# Minibinder variants against a thioredoxin-like domain-containing protein

The target is a thioredoxin-like domain-containing protein from Alphaproteobacteria.

Target sequence: MSNFGWISFVILALTFSSAQAASADTKLLLVEDEICPWCERWEDEIGGAYSKTEEGRKAPLMRMDIDDPLPKGVSLKSKARFTPTFILLIDGAEVQRIEGYPGEDFFYPALNQMLQSAQ

Starting binder sequence: DEEEKYIDIISKAFKELAKEMKDNKKVANVLDWGQVQDALLRLLKNNPDMDEEEMKKEVKEIFKKYGDGEYDELIDEIAEELADILIELLQ

The two are predicted to dock like this:
């Protein structure tokens, strides 16, 4: 009977390989203009603190002038027609936008809805 | 200068409106704010002496034009509240 040593002490070492799919790139594109009073309101109320908010960490800010060509890799559903316009981009593609700046107390709720709807 | 005055008034009115409304997410999403902001600015610049009834009528018309028609009752409520705030700030 049997000279088969069962040699199989297979230790499955699962190395956590960080081979994740590339994470979705989420950005908030601010379309602005050099002379833009509502952009100045946004900057005064939001701009300095935006990167420190939960929303700002989820969707870091990109900026463009309304008169400039689109940044590389960006596609919009339509040209922006107001400044400011805030466009949620996922992998460079527009998902939704906020046209105008209705003040701090409406901006974040609108942005949060866009972020939720993009799930 | 004069335009900046009305932008300040509209900005303050938006802040006061947010204190009066309970569902700011809904409010933020039933209006085309770019169009509303431009129309309100033109309204105030061209009609500096509106009384309360005129203001309410004009703001309601703006909000109806640039609002989500599924929410007409909420939009009328928002417009009436904003008109009241604007009248107070313009005194």
């Amino acid at each position: 009977m049997s000279n088969f040593g069962w040699i199989s002490f297979v230790i499955l070492a699962l190395t956590f390989s960080s081979a994740q799919a590339a994470s979705a790139d989420t950005k908030l594109l601010l379309v602005e203009d050099e002379i833009c009073p509502w952009c100045e309101r946004w900057e005064d109320e939001i701009g300095g603190a935006y990167s420190k908010t939960e929303e700002g960490r989820k969707a870091p800010l990109m900026r463009m002038d309304i008169d400039d060509p689109l940044p590389k890799g960006v596609s919009l559903k339509s040209k922006a027609r107001f400044t400011p316009t805030f466009i949620l981009l996922i992998d460079g593609a527009e998902v939704q936008r906020i046209e105008g700046y209705p003040g701090e107390d409406f901006f974040y709720p609108a942005l949060n809805q866009m972020l939720q709807s993009a799930q | 200068d004069e335009e900046e005055k009305y932008i300040d008034i509209i900005s303050k009115a938006f802040k006061e409106l947010a204190k009066e409304m309970k569902d700011n997410k809904k409010v933020a999403n039933v209006l085309d704010w770019g169009q509303v902001q431009d129309a309100l600015l033109r309204l105030l610049k061209n009609n500096p002496d509106m009384d309360e009834e005129e203001m309410k009528k004009e703001v309601k018309e703006i909000f109806k034009k640039y609002g989500d028609g599924e929410y007409d009752e909420l939009i009328d409520e928002i417009a009436e509240e904003l008109a009241d705030i604007l009248i107070e700030l313009l005194q």

All structures and binding effects described here are computed predictions that await testing by experiment.

## Polar and aromatic contacts

The first variant carries Q35E, which puts a negative charge on a glutamine site in binder helix 3 that rests against target F82. Predicted binding is much stronger, and this variant becomes the incumbent, the design on which further mutations are made. E35 keeps the F82 contact and forms a salt bridge with target R81, which gives up its bridge to binder D32. Glutamate probably suits the site because it complements the arginine while preserving the shape of glutamine.

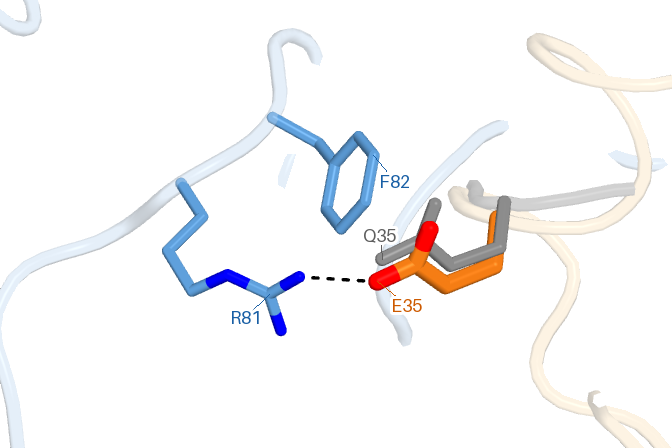
Q35E beside target R81 and F82, with the old side chain in gray, the new one in orange and target residues in blue. Dashes in these pictures mark polar contacts in a single prediction; some don't hold up in repeat predictions, and the text doesn't count them.

N29S shortens a helix 2 asparagine that lies against target Q113. The variant underperforms the incumbent in silico. Serine makes no lasting contact with the target, and binder K25, A28 and W33 lose their respective contacts with target Q116, A110 and F106. The asparagine's extra reach may help seat this whole region.

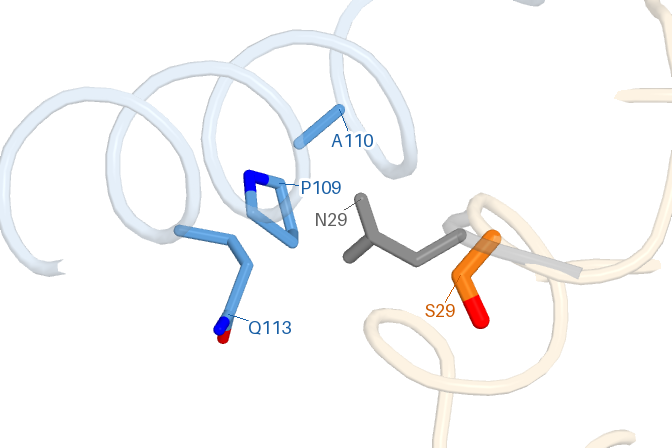
N29S shown with target P109, A110 and Q113.

In helix 3, W33R replaces the tryptophan that covers target P102 and F106 with arginine. Predicted binding is far weaker. The complex cannot be modelled with confidence, but a flexible, charged side chain is plausibly a poor substitute for a broad ring on this nonpolar patch.

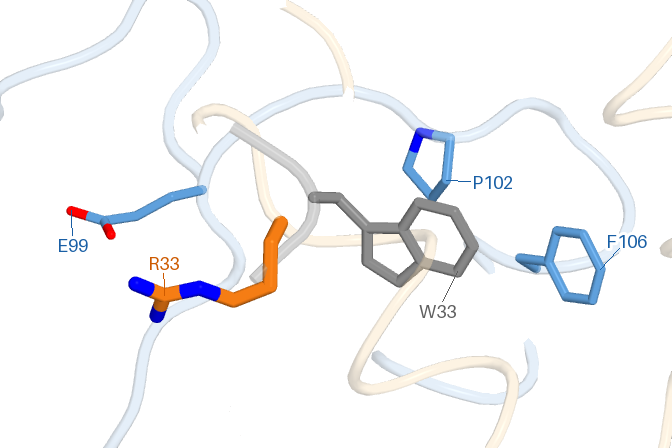
W33R laid onto the earlier design's pose, near target E99, P102 and F106.

F14W enlarges the helix 1 aromatic residue that meets target P102. This variant underperforms by a wide margin in silico. With no reliable binding geometry to inspect, one can only infer that the space beside P102 admits a phenyl ring more readily than an indole.

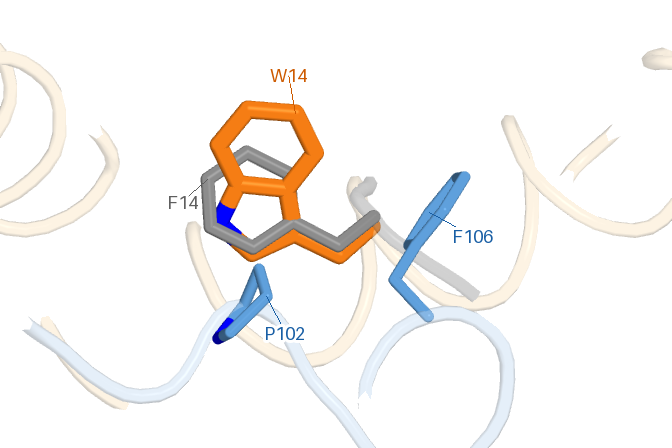
F14W alongside target P102 and F106.

## Helix 2 and the target's F106–Q116 surface

In the incumbent, still the Q35E design, binder K25 lies along target P109 and Q113 and hydrogen-bonds to Q113 and Q116. K25P exchanges it for proline, and predicted binding is much weaker. Proline has no stable contact with the target, and binder N24 leaves target F106, although binder N29 gains a hydrogen bond to Q113. Losing the long side chain and its donor group is a likely cause, perhaps compounded by proline's backbone constraints.

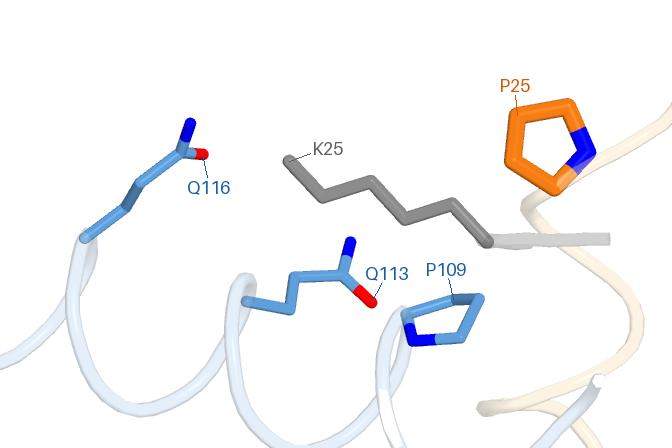
K25P with target P109, Q113 and Q116.

V27A trims a helix 2 valine that touches target F106. The result is a large drop in predicted binding. Alanine only grazes the ring, and contacts disappear between binder N24 and F106 and between binder D38 and target F82. A single methyl group seems too small to reproduce the valine's fit.

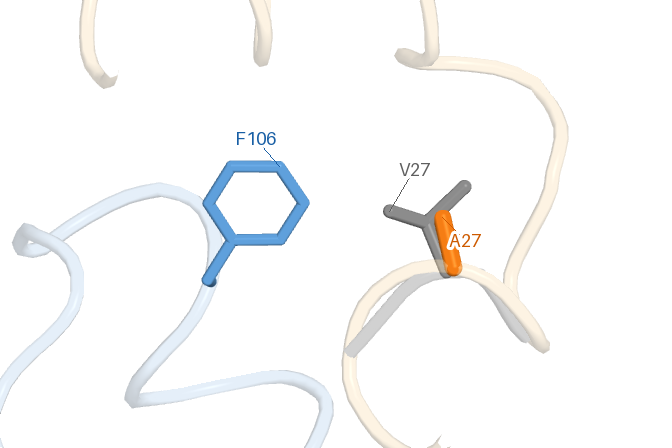
V27A next to target F106.

Binder N24 also borders target F106, and N24W installs a tryptophan there. In silico, the variant falls far short of the incumbent. Its placement on the target is uncertain, so the explanation is tentative: the edge of the F106 site may be suited to a compact, polar residue.

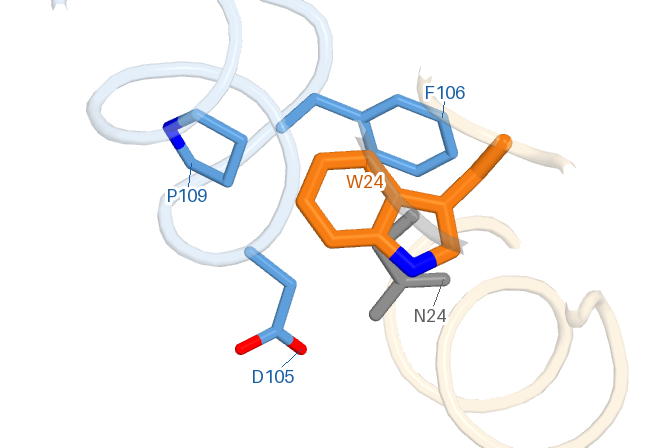
N24W near target D105, F106 and P109.

K25R keeps the positive charge of the binder lysine that reaches target P109, Q113 and Q116, but changes the group bearing it. Predicted binding is weaker. Arginine retains only the P109 contact and makes neither hydrogen bond. Charge alone appears insufficient, and lysine's geometry may be what lets it engage the two glutamines.

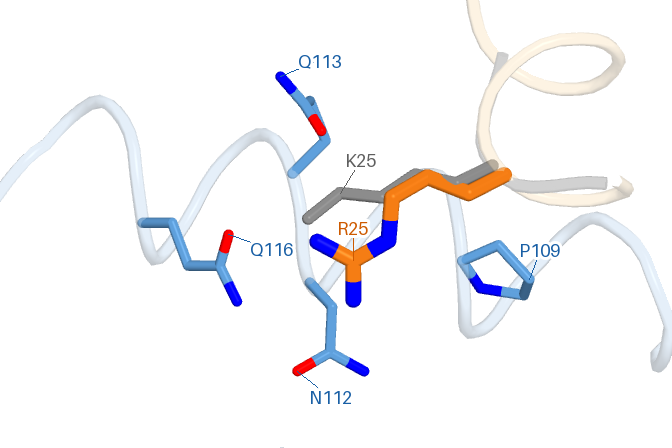
K25R among target P109, N112, Q113 and Q116.

A28G removes the helix 2 methyl group that nestles against target F106 and A110. The variant underperforms heavily in silico, and no dependable model of the complex emerges. Glycine could leave a gap in the packing, and its flexibility could also destabilize the helix.

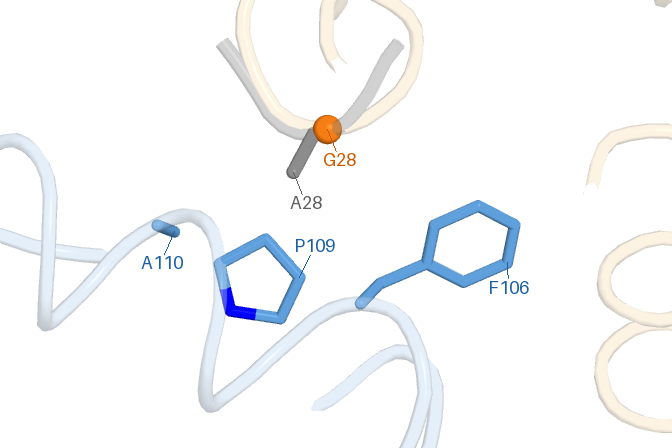
A28G shown with target F106, P109 and A110.

## Around target W38, R41 and F106

On binder helix 1, I7 fits against target P37, W38 and R41, and I7W substitutes a much bulkier side chain. Predicted binding weakens sharply. The new contacts cannot be assigned reliably, but the indole may be too large for a surface that accommodates isoleucine.

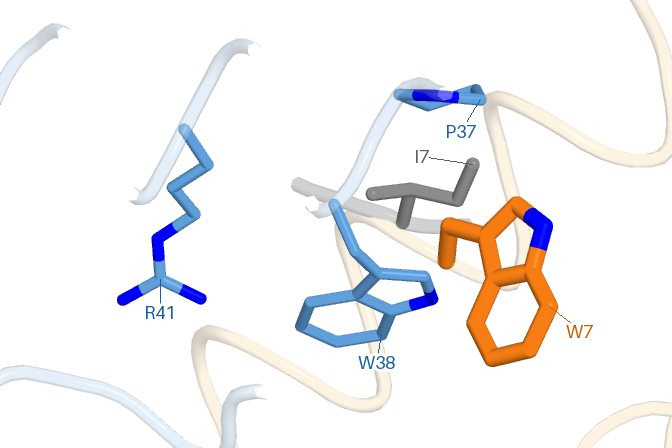
I7W beside target P37, W38 and R41.

A28R returns to the binder alanine facing target F106 and A110, this time with a long, charged residue. The variant greatly underperforms the incumbent in silico and cannot be positioned with confidence. Taken with the glycine result, this suggests a tight nonpolar space about the size of a methyl group.

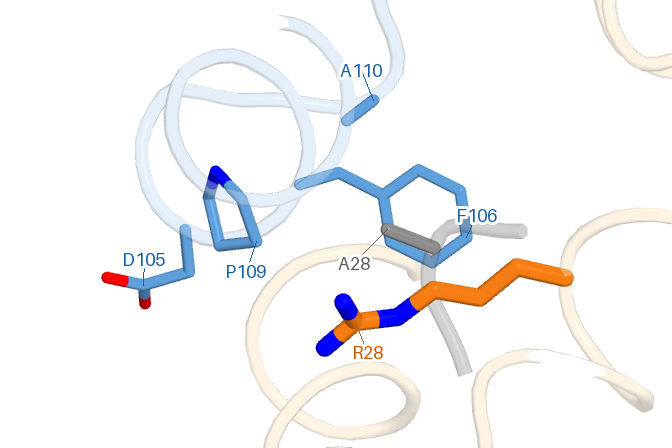
A28R with target D105, F106, P109 and A110.

A18Y introduces tyrosine where a helix 1 alanine meets target D105 and F106. Predicted binding is far weaker. Tyrosine still touches both residues, but binder N24 loses F106, and binder K25 loses its packing against target Q113 and its hydrogen bond to Q116. The added bulk may lever helix 2 away from its preferred position.

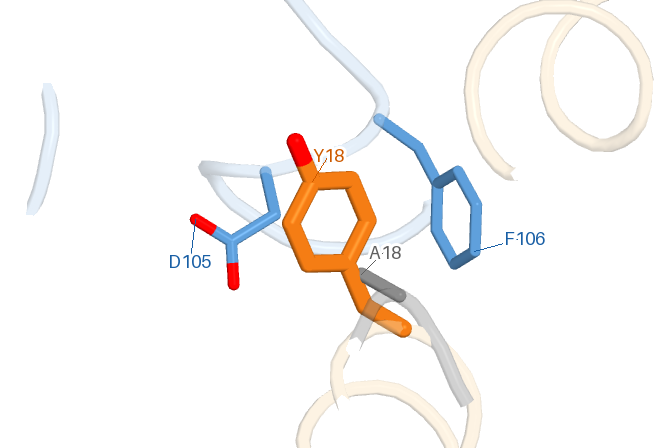
A18Y alongside target D105 and F106.

V27L adds one carbon to the binder valine beside target F106. In silico, the variant underperforms by a large margin. Leucine maintains that contact, yet binder F14, L17 and K25 no longer pack against target P102, F106 and Q113, respectively. Since alanine also fares poorly, this position seems to depend on a particular size and shape that lets neighboring residues reach the target.

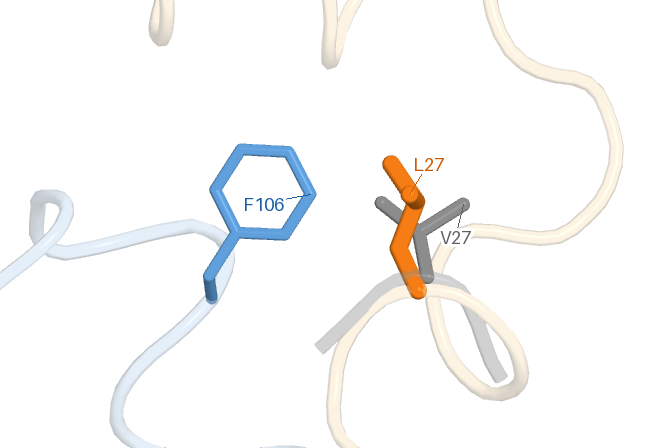
V27L next to target F106.

W33V puts a small, branched hydrophobic residue in place of the binder tryptophan spanning target P102 and F106. Predicted binding falls steeply, and the bound arrangement is left unresolved. Neither valine nor arginine replaces this tryptophan, which suggests that its broad, flat surface matters as well as its nonpolar character.

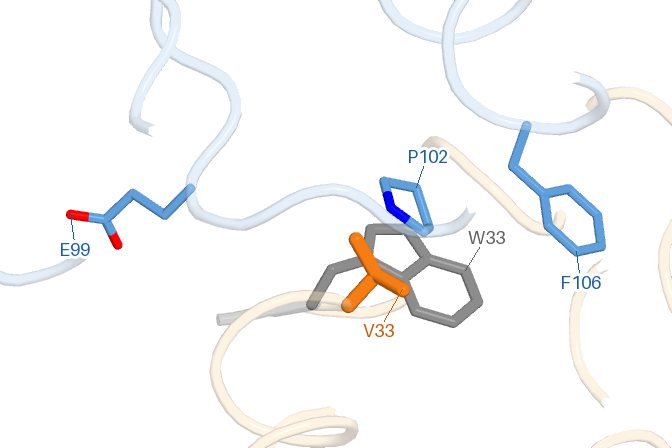
W33V superimposed on the earlier design's pose, with target E99, P102 and F106.

D8E lengthens the helix 1 aspartate that forms a salt bridge with target R41. The variant underperforms in silico. Glutamate makes the same bridge, so the contacts do not explain the difference, though ordering a more flexible side chain could carry a cost.

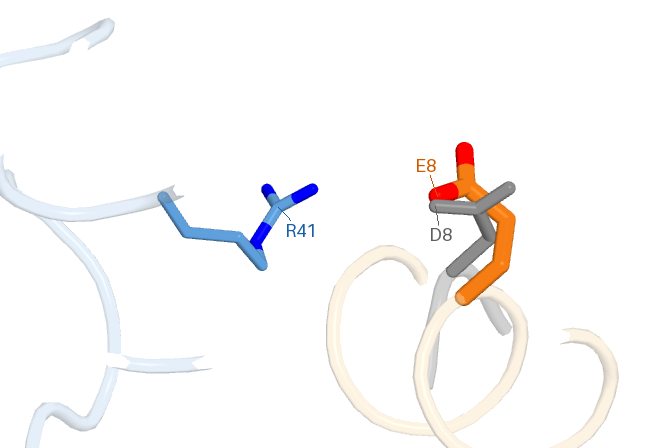
D8E beside target R41.

N24M offers target F106 a flexible, nonpolar methionine instead of the binder asparagine that touches it. Predicted binding is much weaker. Methionine keeps the contact, binder F14 gains one with F106, and binder D32 regains its bridge to target R81. However, binder L17 loses F106, and K25 loses its packing against target Q113 and its hydrogen bond to Q116. As may be true of tryptophan, a larger residue here seems to disturb the seating of helix 2.

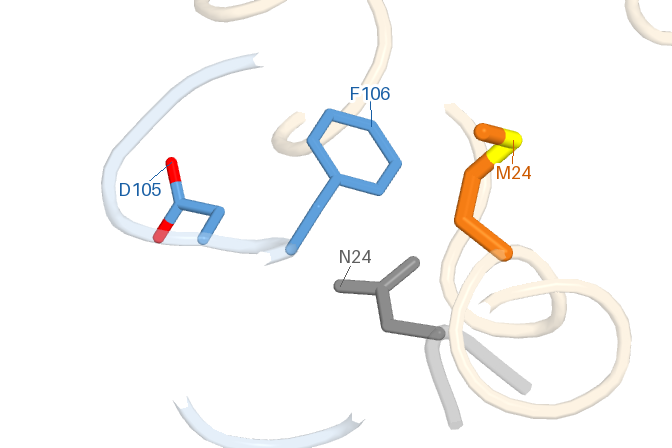
N24M near target D105 and F106.

## Helix 3, its preceding loop and the target's E99–Y101 stretch

Q37N, made on the Q35E incumbent, shortens a helix 3 glutamine that lies against target W38 and Y101 and hydrogen-bonds to the Y101 backbone. The variant outperforms the incumbent in silico and replaces it. Asparagine preserves the hydrogen bond and the W38 contact while giving up the packing against Y101. Elsewhere, salt bridges form from binder K15 to target E104 and from binder D32 to target R81, and binder D38 leaves target F82. Making the same bond with a shorter side chain may let the binder settle more favorably.

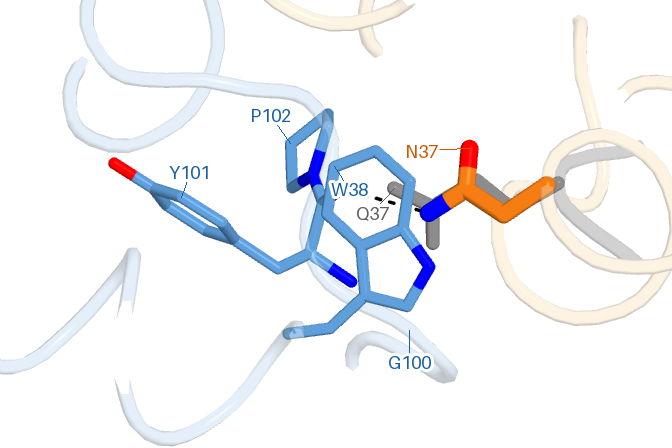
Q37N with target W38, G100, Y101 and P102.

Binder loop residue D32 pairs with target R81 but also sits near the like charge of target E99. D32N swaps it for a neutral amide. Predicted binding is stronger, and the mutation is carried forward. N32 trades the salt bridge for a hydrogen bond to E99, and binder W33 gains a backbone-to-backbone hydrogen bond with that same residue. Target F106 gains binder F14 as a neighbor and loses L17. Relieving the repulsion probably lets the loop approach the target strand, while binder E35 still pairs with R81.

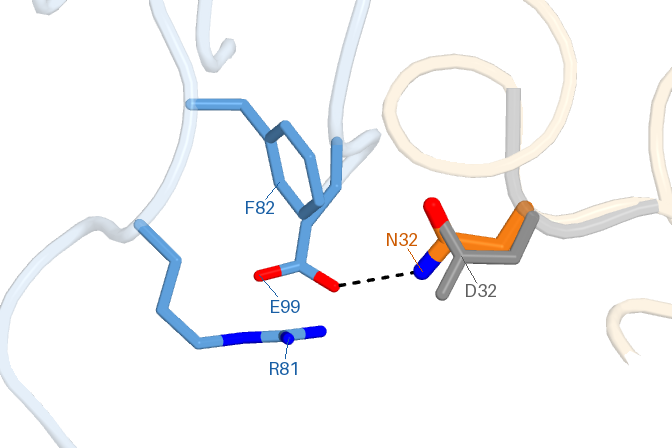
D32N shown with target R81, F82 and E99.

N37L places a similarly sized leucine at the binder asparagine that touches target W38 and bonds to the Y101 backbone. The variant underperforms the incumbent in silico and is not retained. Leucine keeps the W38 contact but cannot supply the hydrogen bond. Binder K15 also loses its bridge to target E104 and K25 its packing against target Q113, although binder N24 gains a hydrogen bond to the target D105 backbone. The missing bond to Y101, which both glutamine and asparagine provide, is a likely cause.

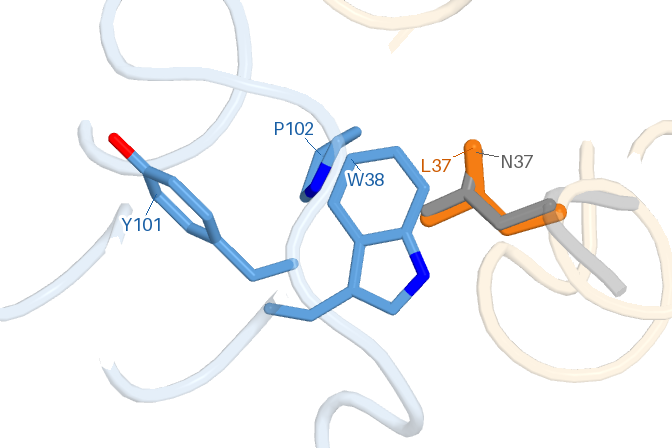
N37L beside target W38, Y101 and P102.

## The interface as a whole

The best design overall combines Q35E, Q37N and D32N. Its complex is modelled with confidence, and its predicted binding is much stronger than that of the starting design.

Final binder sequence: DEEEKYIDIISKAFKELAKEMKDNKKVANVLNWGEVNDALLRLLKNNPDMDEEEMKKEVKEIFKKYGDGEYDELIDEIAEELADILIELLQ

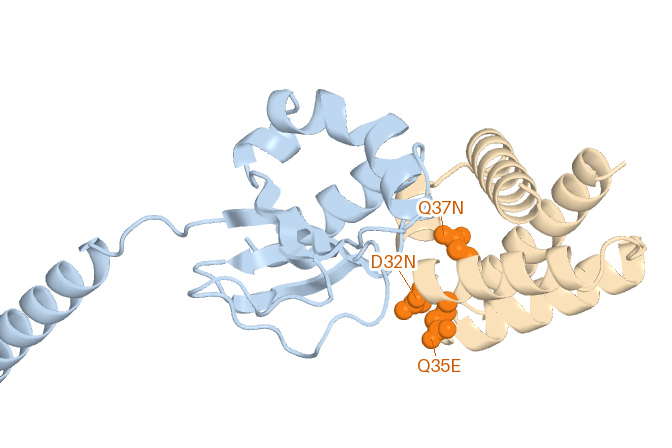
The final complex, with the target in pale blue, the binder in pale orange and side chains that differ from the start as orange spheres.

The predictions favor a closely fitted, largely nonpolar core around target F106 and P102. On the binder, this means a broad tryptophan at position 33, phenylalanine at 14, valine at 27, small alanines at 18 and 28, and a compact asparagine at 24. A second patch, target P37 and W38, is met by binder I7, with I10 also touching W38. Every substitution tried in the core or at I7 greatly weakens predicted binding, whether it adds bulk, removes it or introduces charge.

The predicted gains come from small polar adjustments in and just before helix 3. The favored binder has an acid at 35 for target R81, a neutral hydrogen-bond donor at 32 for target E99, and a short amide at 37 for the target Y101 backbone. The backbones of binder W33 and G34 pair with that of E99. Toward the edges, the predictions prefer aspartate at 8 for target R41, lysine at 25 for target Q113 and Q116, and asparagine at 29 for Q113.

The same predictions argue against placing a negative charge beside target E99, crowding or hollowing out the F106 site, and exchanging the hydrogen bond at binder position 37 for nonpolar contact alone. They also caution against treating residues of like charge as interchangeable, since both D8E and K25R weaken predicted binding.